Improving a nanobody against a conjugal transfer protein, one mutant at a time

The target is a conjugal transfer protein from the Bacillus cereus group, possibly a single domain of it. The binder is a nanobody of 117 residues. Both are numbered sequentially along the chains shown here, so the nanobody numbers do not follow an antibody scheme.

Target sequence: MSLEQAQEFINSYLAAGIATFNNRDIKYVKTFIEPNSAELKNISDYLVTLEKKGIKEDLIGADVLNVSKVSENVYNINVFSKYNISFNNGETKRFQSYNVVYQVVQKNNSILLRKNVKEDLVEKRDL
Starting design: DVQLVESGGGVVQPGGSLRLSCVASGYAVEDLVMGWYRQAPGKEREKVAHILKFGITVYADSAKGRFTISRDESKNTVYLQMNSLRPEDTAAYYCRAYNLNTFKPYWGQGTLVTVSS

Structure prediction before any mutation:
Amino acid sequence: MSLEQAQEFINSYLAAGIATFNNRDIKYVKTFIEPNSAELKNISDYLVTLEKKGIKEDLIGADVLNVSKVSENVYNINVFSKYNISFNNGETKRFQSYNVVYQVVQKNNSILLRKNVKEDLVEKRDL
Amino acid sequence: DVQLVESGGGVVQPGGSLRLSCVASGYAVEDLVMGWYRQAPGKEREKVAHILKFGITVYADSAKGRFTISRDESKNTVYLQMNSLRPEDTAAYYCRAYNLNTFKPYWGQGTLVTVSS
């Protein structure tokens, strides 16, 4: 898996995730994720929290920093990503950035997210 | 194999509007990452907007609020509606299709947009 291939997957995956979060509908991201994974359940549970707190997210950008092979057909993708997040239906706004390591499985020229290996908050500041 | 044909470019005055069209063949546009890029004279090609499965849209900052990407699946066509055009929007505009399953990009020939008084 090349950096370019990983970047295209990450761009599409994160955009679908934002659509999932902002519309409270897992359909947008579901096809990017391994079936019957714990990550699908984690996202579904999170949608309840997002609705209760009136949270919306805007992806500013995401850069794939590196790709490492874990095993046959399994890769870790290290990503730096930046978001604007609003709370209480827009009353409060915040910038946040993260380093996240995504584990993906490549099968039959398809890439599916398996899990988030690591998620580190890099910066948080009120807007 | 995906073929892309752009149209709708032209010369307009500042504040004007244009709609670019990209007709695809060889693959359904709803199953590809479809997008518009532009290249101004002396500059690198840059993303403008793209549209994913389920109608998910992403815009560059320079396009937000002025440009709208859309898709007509019955015509296998993607559009870029450009409003409130400015001289800095002058560029060759390219349709791009990307297949996430094969990792193959496809490019159209480009259509020229000139914004001048």

Every structure and every outcome below is computed, not measured; the rankings come from scoring the modelled interface, and whether any of these designs really binds is unknown.

In its predicted pose, the starting design uses two loops. From CDR2, Leu52 lies against target Ser12, Phe54 against target Tyr28, and Ile56 in a patch formed by target Ala15, Ala16, Ala19 and Tyr28. From CDR3, Arg96 forms a salt bridge with target Glu8, which Tyr98 and Leu100 also touch. Asn101 hydrogen-bonds to target Ser110, and Phe103 rests on target Gln5 and Ile111. Each mutant below is compared with the working design, meaning the best one so far.

Mutant 1. Asn101 to Asp, in CDR3, is about level with the working design by the score, so the starting design stays. Asn101 hydrogen-bonds to target Ser110, and Asp101 keeps that bond while also resting against the same serine. The two side chains are nearly the same size and both are polar, which probably explains why so little changes, even though Asp adds a negative charge.

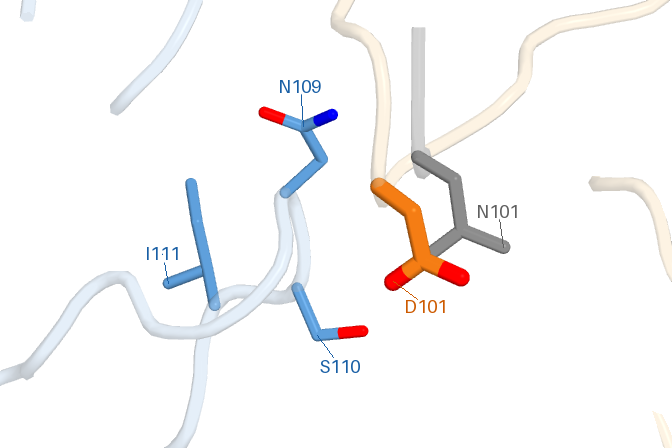
Asn101 to Asp near target Asn109, Ser110 and Ile111, with the old side chain in gray, the new one in orange and the target's residues in blue. In every panel, a dashed line is a polar contact in that particular model; a bond that most other predictions lack is treated as absent in the text.

Mutant 2. Phe103 to Gly and Pro105 to Lys, both in CDR3, are together superior by the score, and the pair becomes the working design. Phe103 gives up its packing on target Gln5 and Ile111, leaving Gly103 with only a slight touch on Asn109. Pro105 has no steady partner, whereas Lys105 forms a salt bridge with target Glu4, as opposite charges can. Leu100 also shifts from Glu8 to Phe32 of the target. The pair is tested together, so neither replacement can claim the gain.

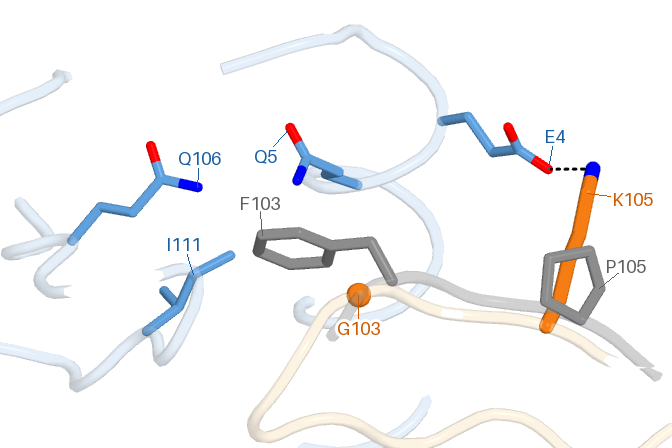
Phe103 to Gly and Pro105 to Lys near target Glu4, Gln5, Gln106 and Ile111.

Mutant 3. Arg96 to Tyr, Tyr98 to Asn and Asn101 to Tyr, all in CDR3, make a mutant that is far inferior by the score, and it is set aside. In the working design, Arg96 is paired with target Glu8, Tyr98 lies on that same glutamate, and the backbones of Asn101 and target Ser110 are hydrogen-bonded. The mutant's predicted placement is too uncertain to read new contacts from. Losing the positive charge opposite Glu8 may contribute, but the three replacements cannot be separated.

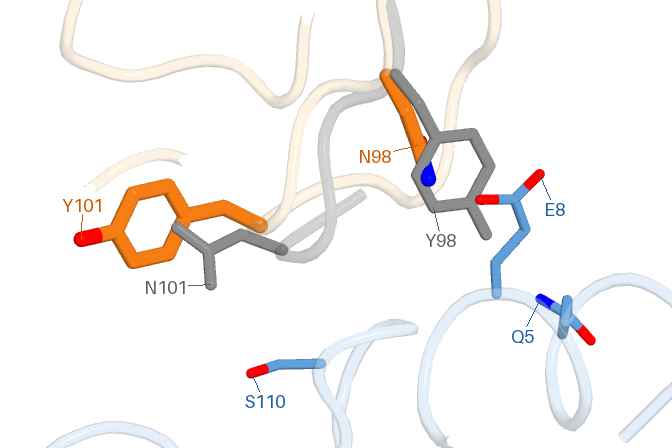
Tyr98 to Asn and Asn101 to Tyr, laid onto the earlier design's pose, near target Gln5, Glu8 and Ser110.

Mutant 4. Val33 to Ile in CDR1 and Ile56 to Pro in CDR2 are together predicted to bind far worse, and the working design is kept. Val33 makes only light contact with target Ser12, while Ile56 fills the patch of Ala15, Ala16, Ala19 and Tyr28. No reliable pose emerges for the mutant. Proline is smaller than isoleucine and restricts the backbone, so it is the likelier culprit, though the pair leaves this open.

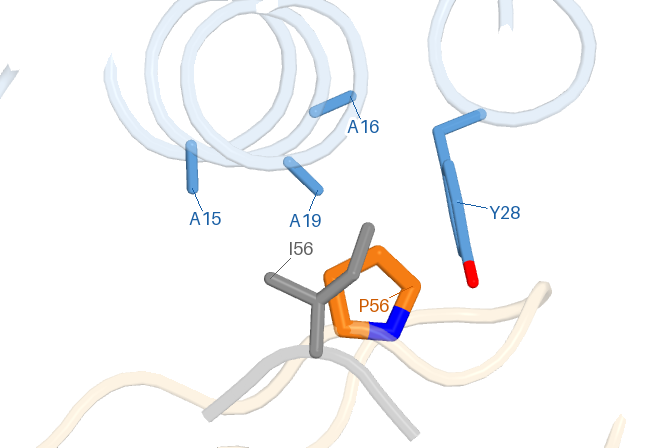
Ile56 to Pro near target Ala15, Ala16, Ala19 and Tyr28.

Mutant 5. Leu52 to Pro and Phe54 to Tyr in CDR2, with Gly103 to Glu in CDR3, give a large predicted loss, and the mutant is dropped. Beforehand, Leu52 lies on target Ser12, Phe54 on Lys27 and Tyr28, and Gly103 only grazes Asn109. The model gives no dependable position for the replacements. A rigid proline in a contact loop is one plausible cause, but three changes at once hide which matters.

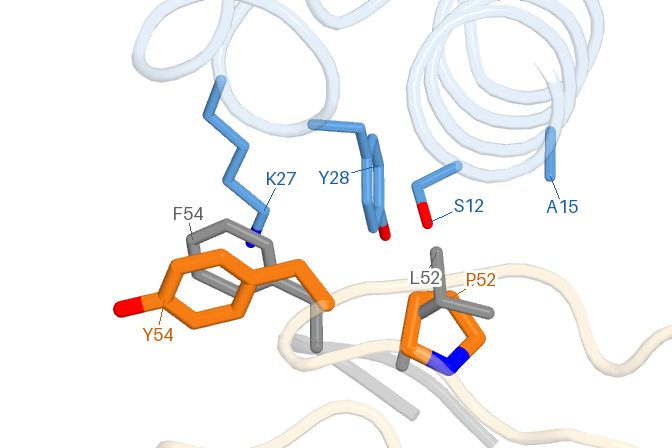
Leu52 to Pro and Phe54 to Tyr, laid onto the earlier design's pose, near target Ser12, Ala15, Lys27 and Tyr28.

Mutant 6. Leu100 to Val, a single replacement in CDR3, is expected to reduce affinity greatly, and the working design stands. Leu100 sits against target Ser12 and Phe32. Valine is also hydrophobic but shorter, so it probably fills this space less well. The mutant's pose is not trustworthy enough to show what replaces the lost contacts.

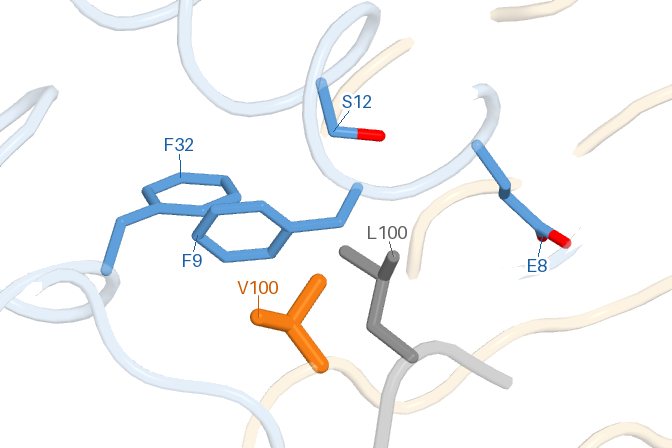
Leu100 to Val near target Glu8, Phe9, Ser12 and Phe32.

Mutant 7. Leu52 to Ile, Phe54 to Tyr and Val58 to Thr, all in CDR2, are together far superior by the score, and the trio becomes the working design. The contacts hardly move: Ile52 still lies on target Ser12, Tyr54 keeps Tyr28 but no longer packs against Lys27, and Thr58 touches Ala15 as lightly as Val58 did. This contact list does not explain so large a gain, nor can the credit be divided. It does show that Tyr54 is compatible with a strong score, despite its presence in mutant 5.

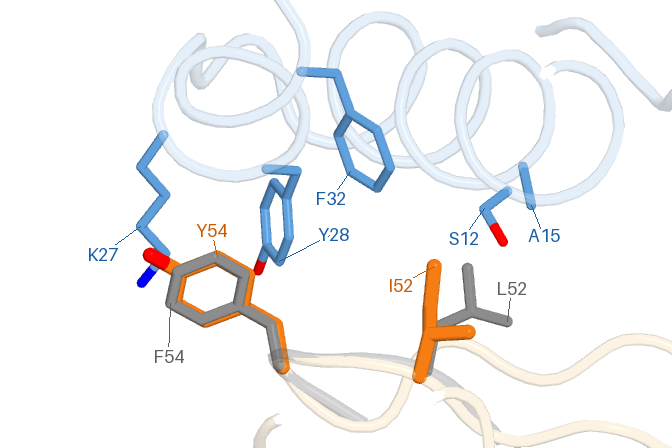
Leu52 to Ile and Phe54 to Tyr near target Ser12, Ala15, Lys27, Tyr28 and Phe32.

Mutant 8. Lys105 to Ala, in CDR3, brings no real change by the score, so the working design keeps its lysine. Lys105 forms a salt bridge with target Glu4; Ala105 has no steady contact at all. The charge pair therefore appears to add little here, perhaps because a flexible lysine pays for much of what it gains.

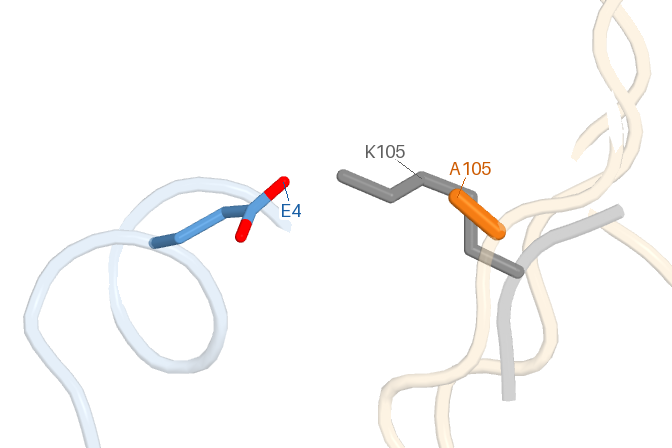
Lys105 to Ala near target Glu4.

Mutant 9. Ile56 to Leu in CDR2, with Tyr98 to Phe and Asn101 to Met in CDR3, is predicted to bind far worse, and the mutant goes no further. On paper its contacts grow: Phe98 reaches target Glu4 and Gln5 as well as Glu8, Met101 packs on Asn109 and Ser110, and the backbone of Leu100 hydrogen-bonds to Gln5. Only Leu56 loses ground, no longer packing on Ala15. More contact does not mean a better score, and the trio alone cannot say which replacement does the harm.

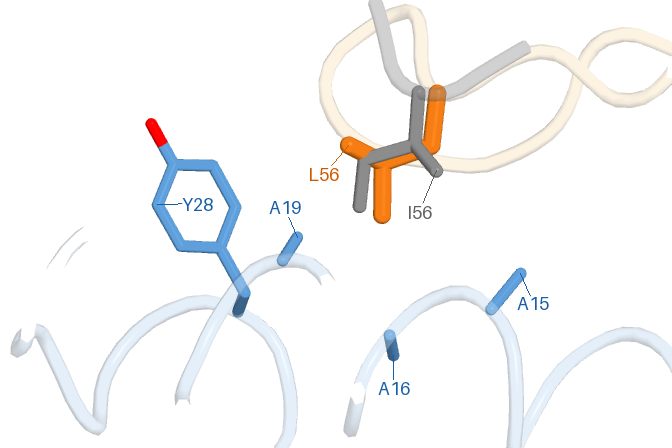
Ile56 to Leu near target Ala15, Ala16, Ala19 and Tyr28.

Mutant 10. Ile56 to Leu, now on its own, is again far inferior by the score, and Ile56 remains. Leu56 keeps target Ala16, Ala19 and Tyr28 but loses Ala15. The two side chains have the same number of atoms and similar greasiness, so the difference probably lies in shape: isoleucine branches nearer the backbone. This one replacement is enough for a large loss, although the other two in mutant 9 may still matter.

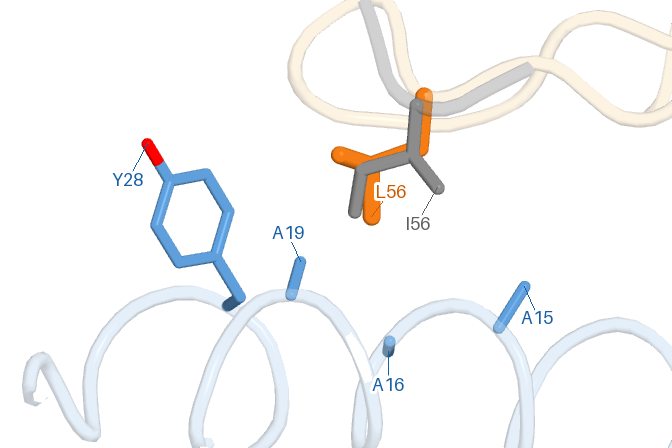
Ile56 to Leu as a single replacement near target Ala15, Ala16, Ala19 and Tyr28.

Mutant 11. Gly103 to Gln, in CDR3, is expected to enhance affinity, a plain gain, and it enters the working design. Gly103 has no steady contact with the target. Gln103 packs on target Gln5, and its side chain hydrogen-bonds to the backbone of Asn109. A polar side chain able to hydrogen-bond seems to suit this polar spot.

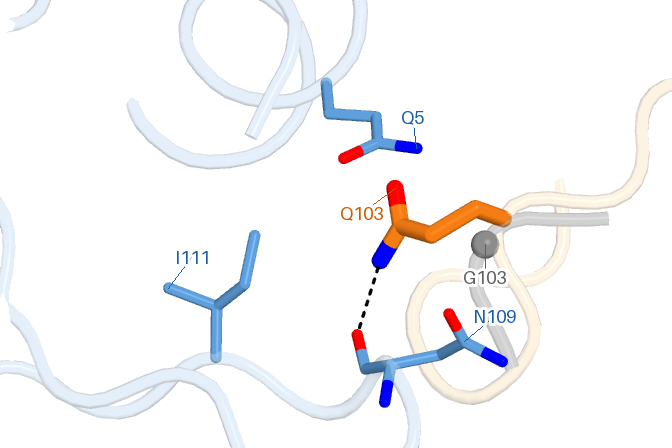
Gly103 to Gln near target Gln5, Asn109 and Ile111.

Mutant 12. Tyr54 to Trp in CDR2 and Asn101 to Thr in CDR3 are together inferior by the score, a plain loss, and neither is kept. Yet Trp54 packs on target Lys27 as well as Tyr28 and hydrogen-bonds to the backbone of Lys27, while Thr101 gains a backbone-to-backbone hydrogen bond with Ser110. The contacts do not account for the loss, and the pair does not reveal its source.

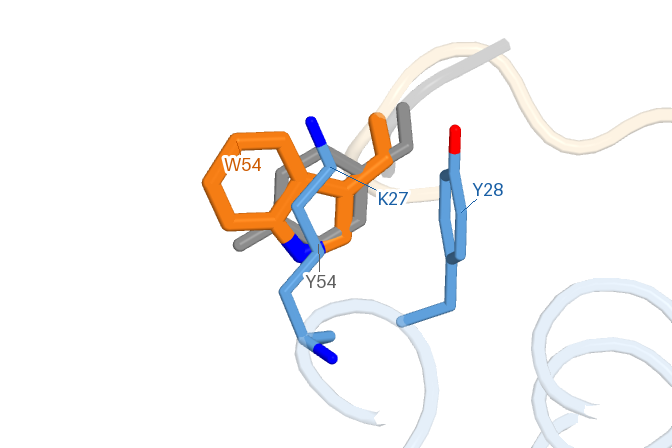
Tyr54 to Trp near target Lys27 and Tyr28.

Mutant 13. Leu100 to Asn, alone in CDR3, shows a large predicted loss, and Leu100 stays. In the current working design Leu100 packs on target Glu8. Asparagine is smaller and polar, so it likely gives up hydrophobic contact, in keeping with the result for valine. The mutant's own pose is unreliable.

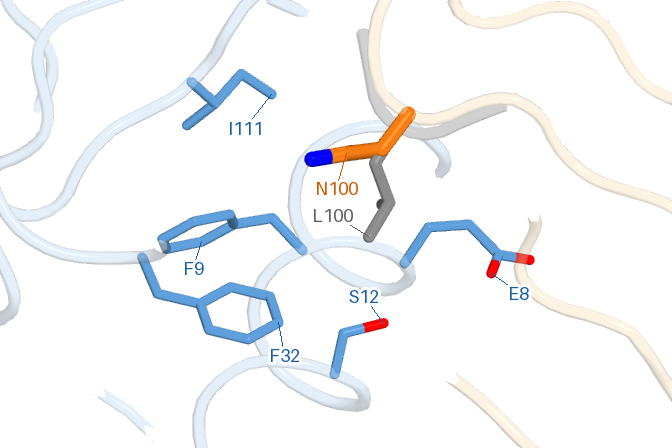
Leu100 to Asn near target Glu8, Phe9, Ser12, Phe32 and Ile111.

Mutant 14. Ile52 to Trp in CDR2 and Asn101 to Arg in CDR3 are together predicted to bind far worse, so the working design is unchanged. Ile52 rests on target Ser12, and Asn101 lightly touches Asn108, Asn109 and Ser110. Both newcomers are much larger and may be hard to fit, but the prediction settles on no clear arrangement and the two effects remain tangled.

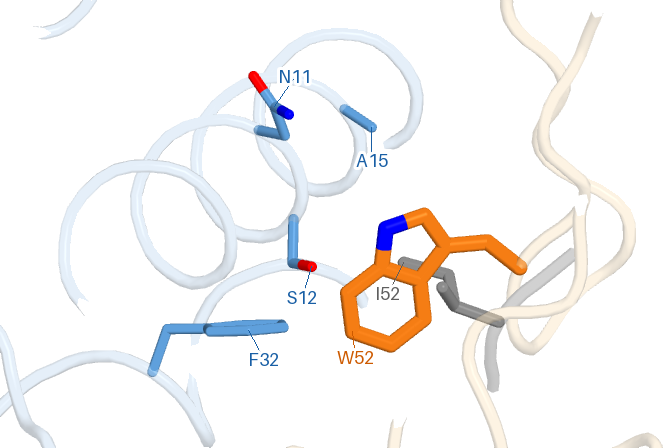
Ile52 to Trp near target Asn11, Ser12, Ala15 and Phe32.

Mutant 15. Ile56 to Arg and Thr58 to Leu in CDR2, with Tyr98 to His in CDR3, are together far inferior by the score, and all three are rejected. Ile56 occupies the alanine patch and Tyr98 lies on target Glu8, while Thr58 only brushes Ala15. A charged arginine is a poor match for a greasy patch, a probable part of the loss. With no firm pose, the shares of the other two stay unknown.

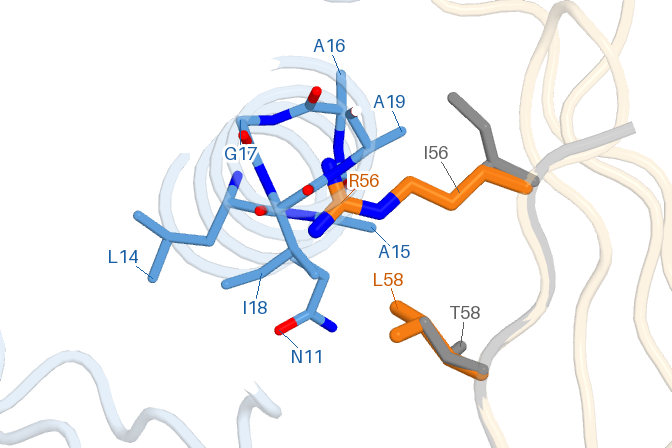
Ile56 to Arg and Thr58 to Leu, laid onto the earlier design's pose, near target Asn11, Leu14, Ala15, Ala16, Gly17, Ile18 and Ala19.

Mutant 16. Val33 to Ser in CDR1, with Tyr98 to Asn and Gln103 to Tyr in CDR3, is expected to reduce affinity greatly, and the working design holds. The replacements put at risk the packing of Tyr98 on target Glu8 and Gln103's contacts with Gln5 and Asn109; Val33 has only a faint touch on Ser12 to lose. Asn98 lacks the aromatic ring of tyrosine, which may hurt, but the model is unsure of the pose and the changes are not separated.

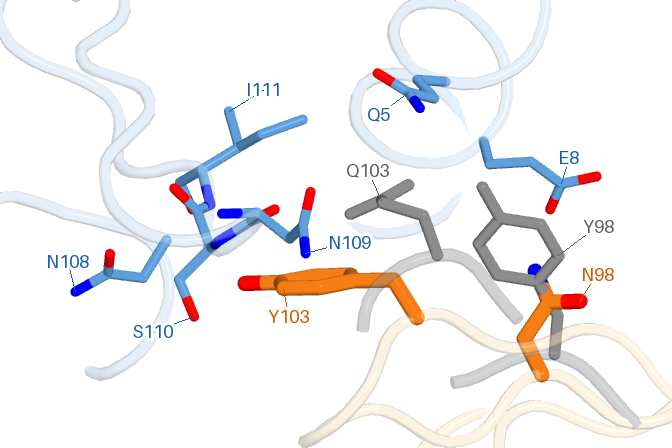
Tyr98 to Asn and Gln103 to Tyr, laid onto the earlier design's pose, near target Gln5, Glu8, Asn108, Asn109, Ser110 and Ile111.

Mutant 17. Val33 to Leu in CDR1, Ile52 to Leu in CDR2 and Leu100 to Asn in CDR3 together give a large predicted loss, and the working design is retained. Leu100 to Asn is already known to be costly alone, which may be sufficient here. What the changes at Val33 and Ile52 add cannot be told, since no trustworthy pose is available.

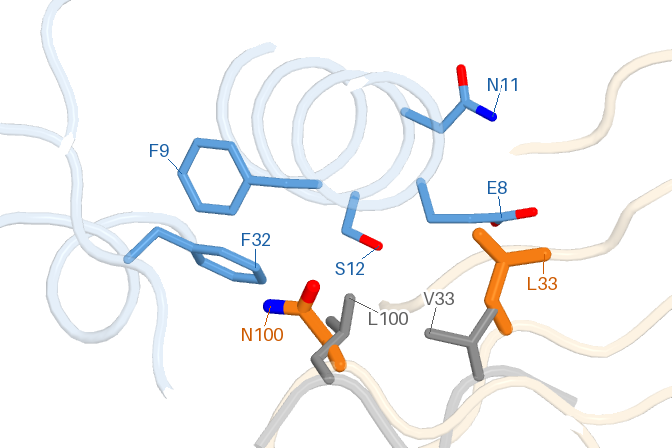
Val33 to Leu and Leu100 to Asn near target Glu8, Phe9, Asn11, Ser12 and Phe32.

The best design overall is therefore the one set by mutant 11, which is far superior to the starting design by the score. It differs at positions 52, 54, 58, 103 and 105.

Final design: DVQLVESGGGVVQPGGSLRLSCVASGYAVEDLVMGWYRQAPGKEREKVAHIIKYGITTYADSAKGRFTISRDESKNTVYLQMNSLRPEDTAAYYCRAYNLNTQKKYWGQGTLVTVSS

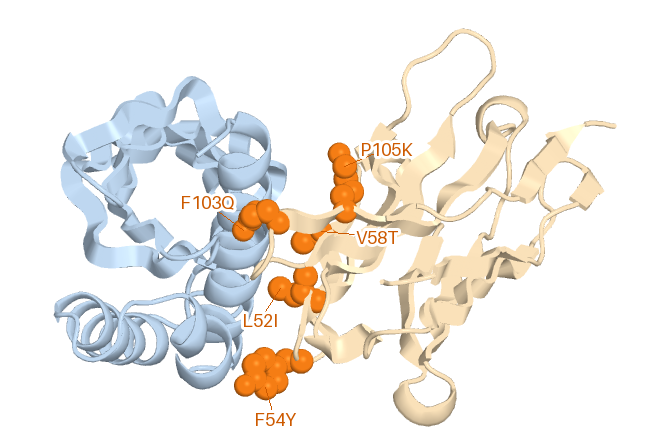
The whole final complex, with the target in pale blue, the binder in pale orange and the side chains that differ from the start as orange spheres.

What does this target want from a binder? The predictions favor a greasy CDR2 contact on the helix bearing Ala15, Ala16 and Ala19, and position 56 is the most exacting: keep isoleucine, since even leucine alone is costly. At position 100, keep leucine; shorter valine and polar asparagine each fail alone. At position 103, glutamine is favored over glycine, with its polar reach to Gln5 and Asn109.

Other lessons are softer. Ile52 and Tyr54 belong to the successful trio, but their separate worth is untested; proline or tryptophan at 52 appears only in losing combinations, as does tryptophan at 54. Arg96 and Tyr98 both engage target Glu8, and every mutant that changes either loses badly, always with other changes alongside, so keeping a positive charge and a tyrosine there is the cautious choice. Position 101 accepts aspartate in the starting design, while its larger replacements are tried only in company. Lys105 matches the charge of target Glu4 but looks dispensable. Above all, avoid judging a replacement by its number of contacts: several mutants here gain contacts and still score worse.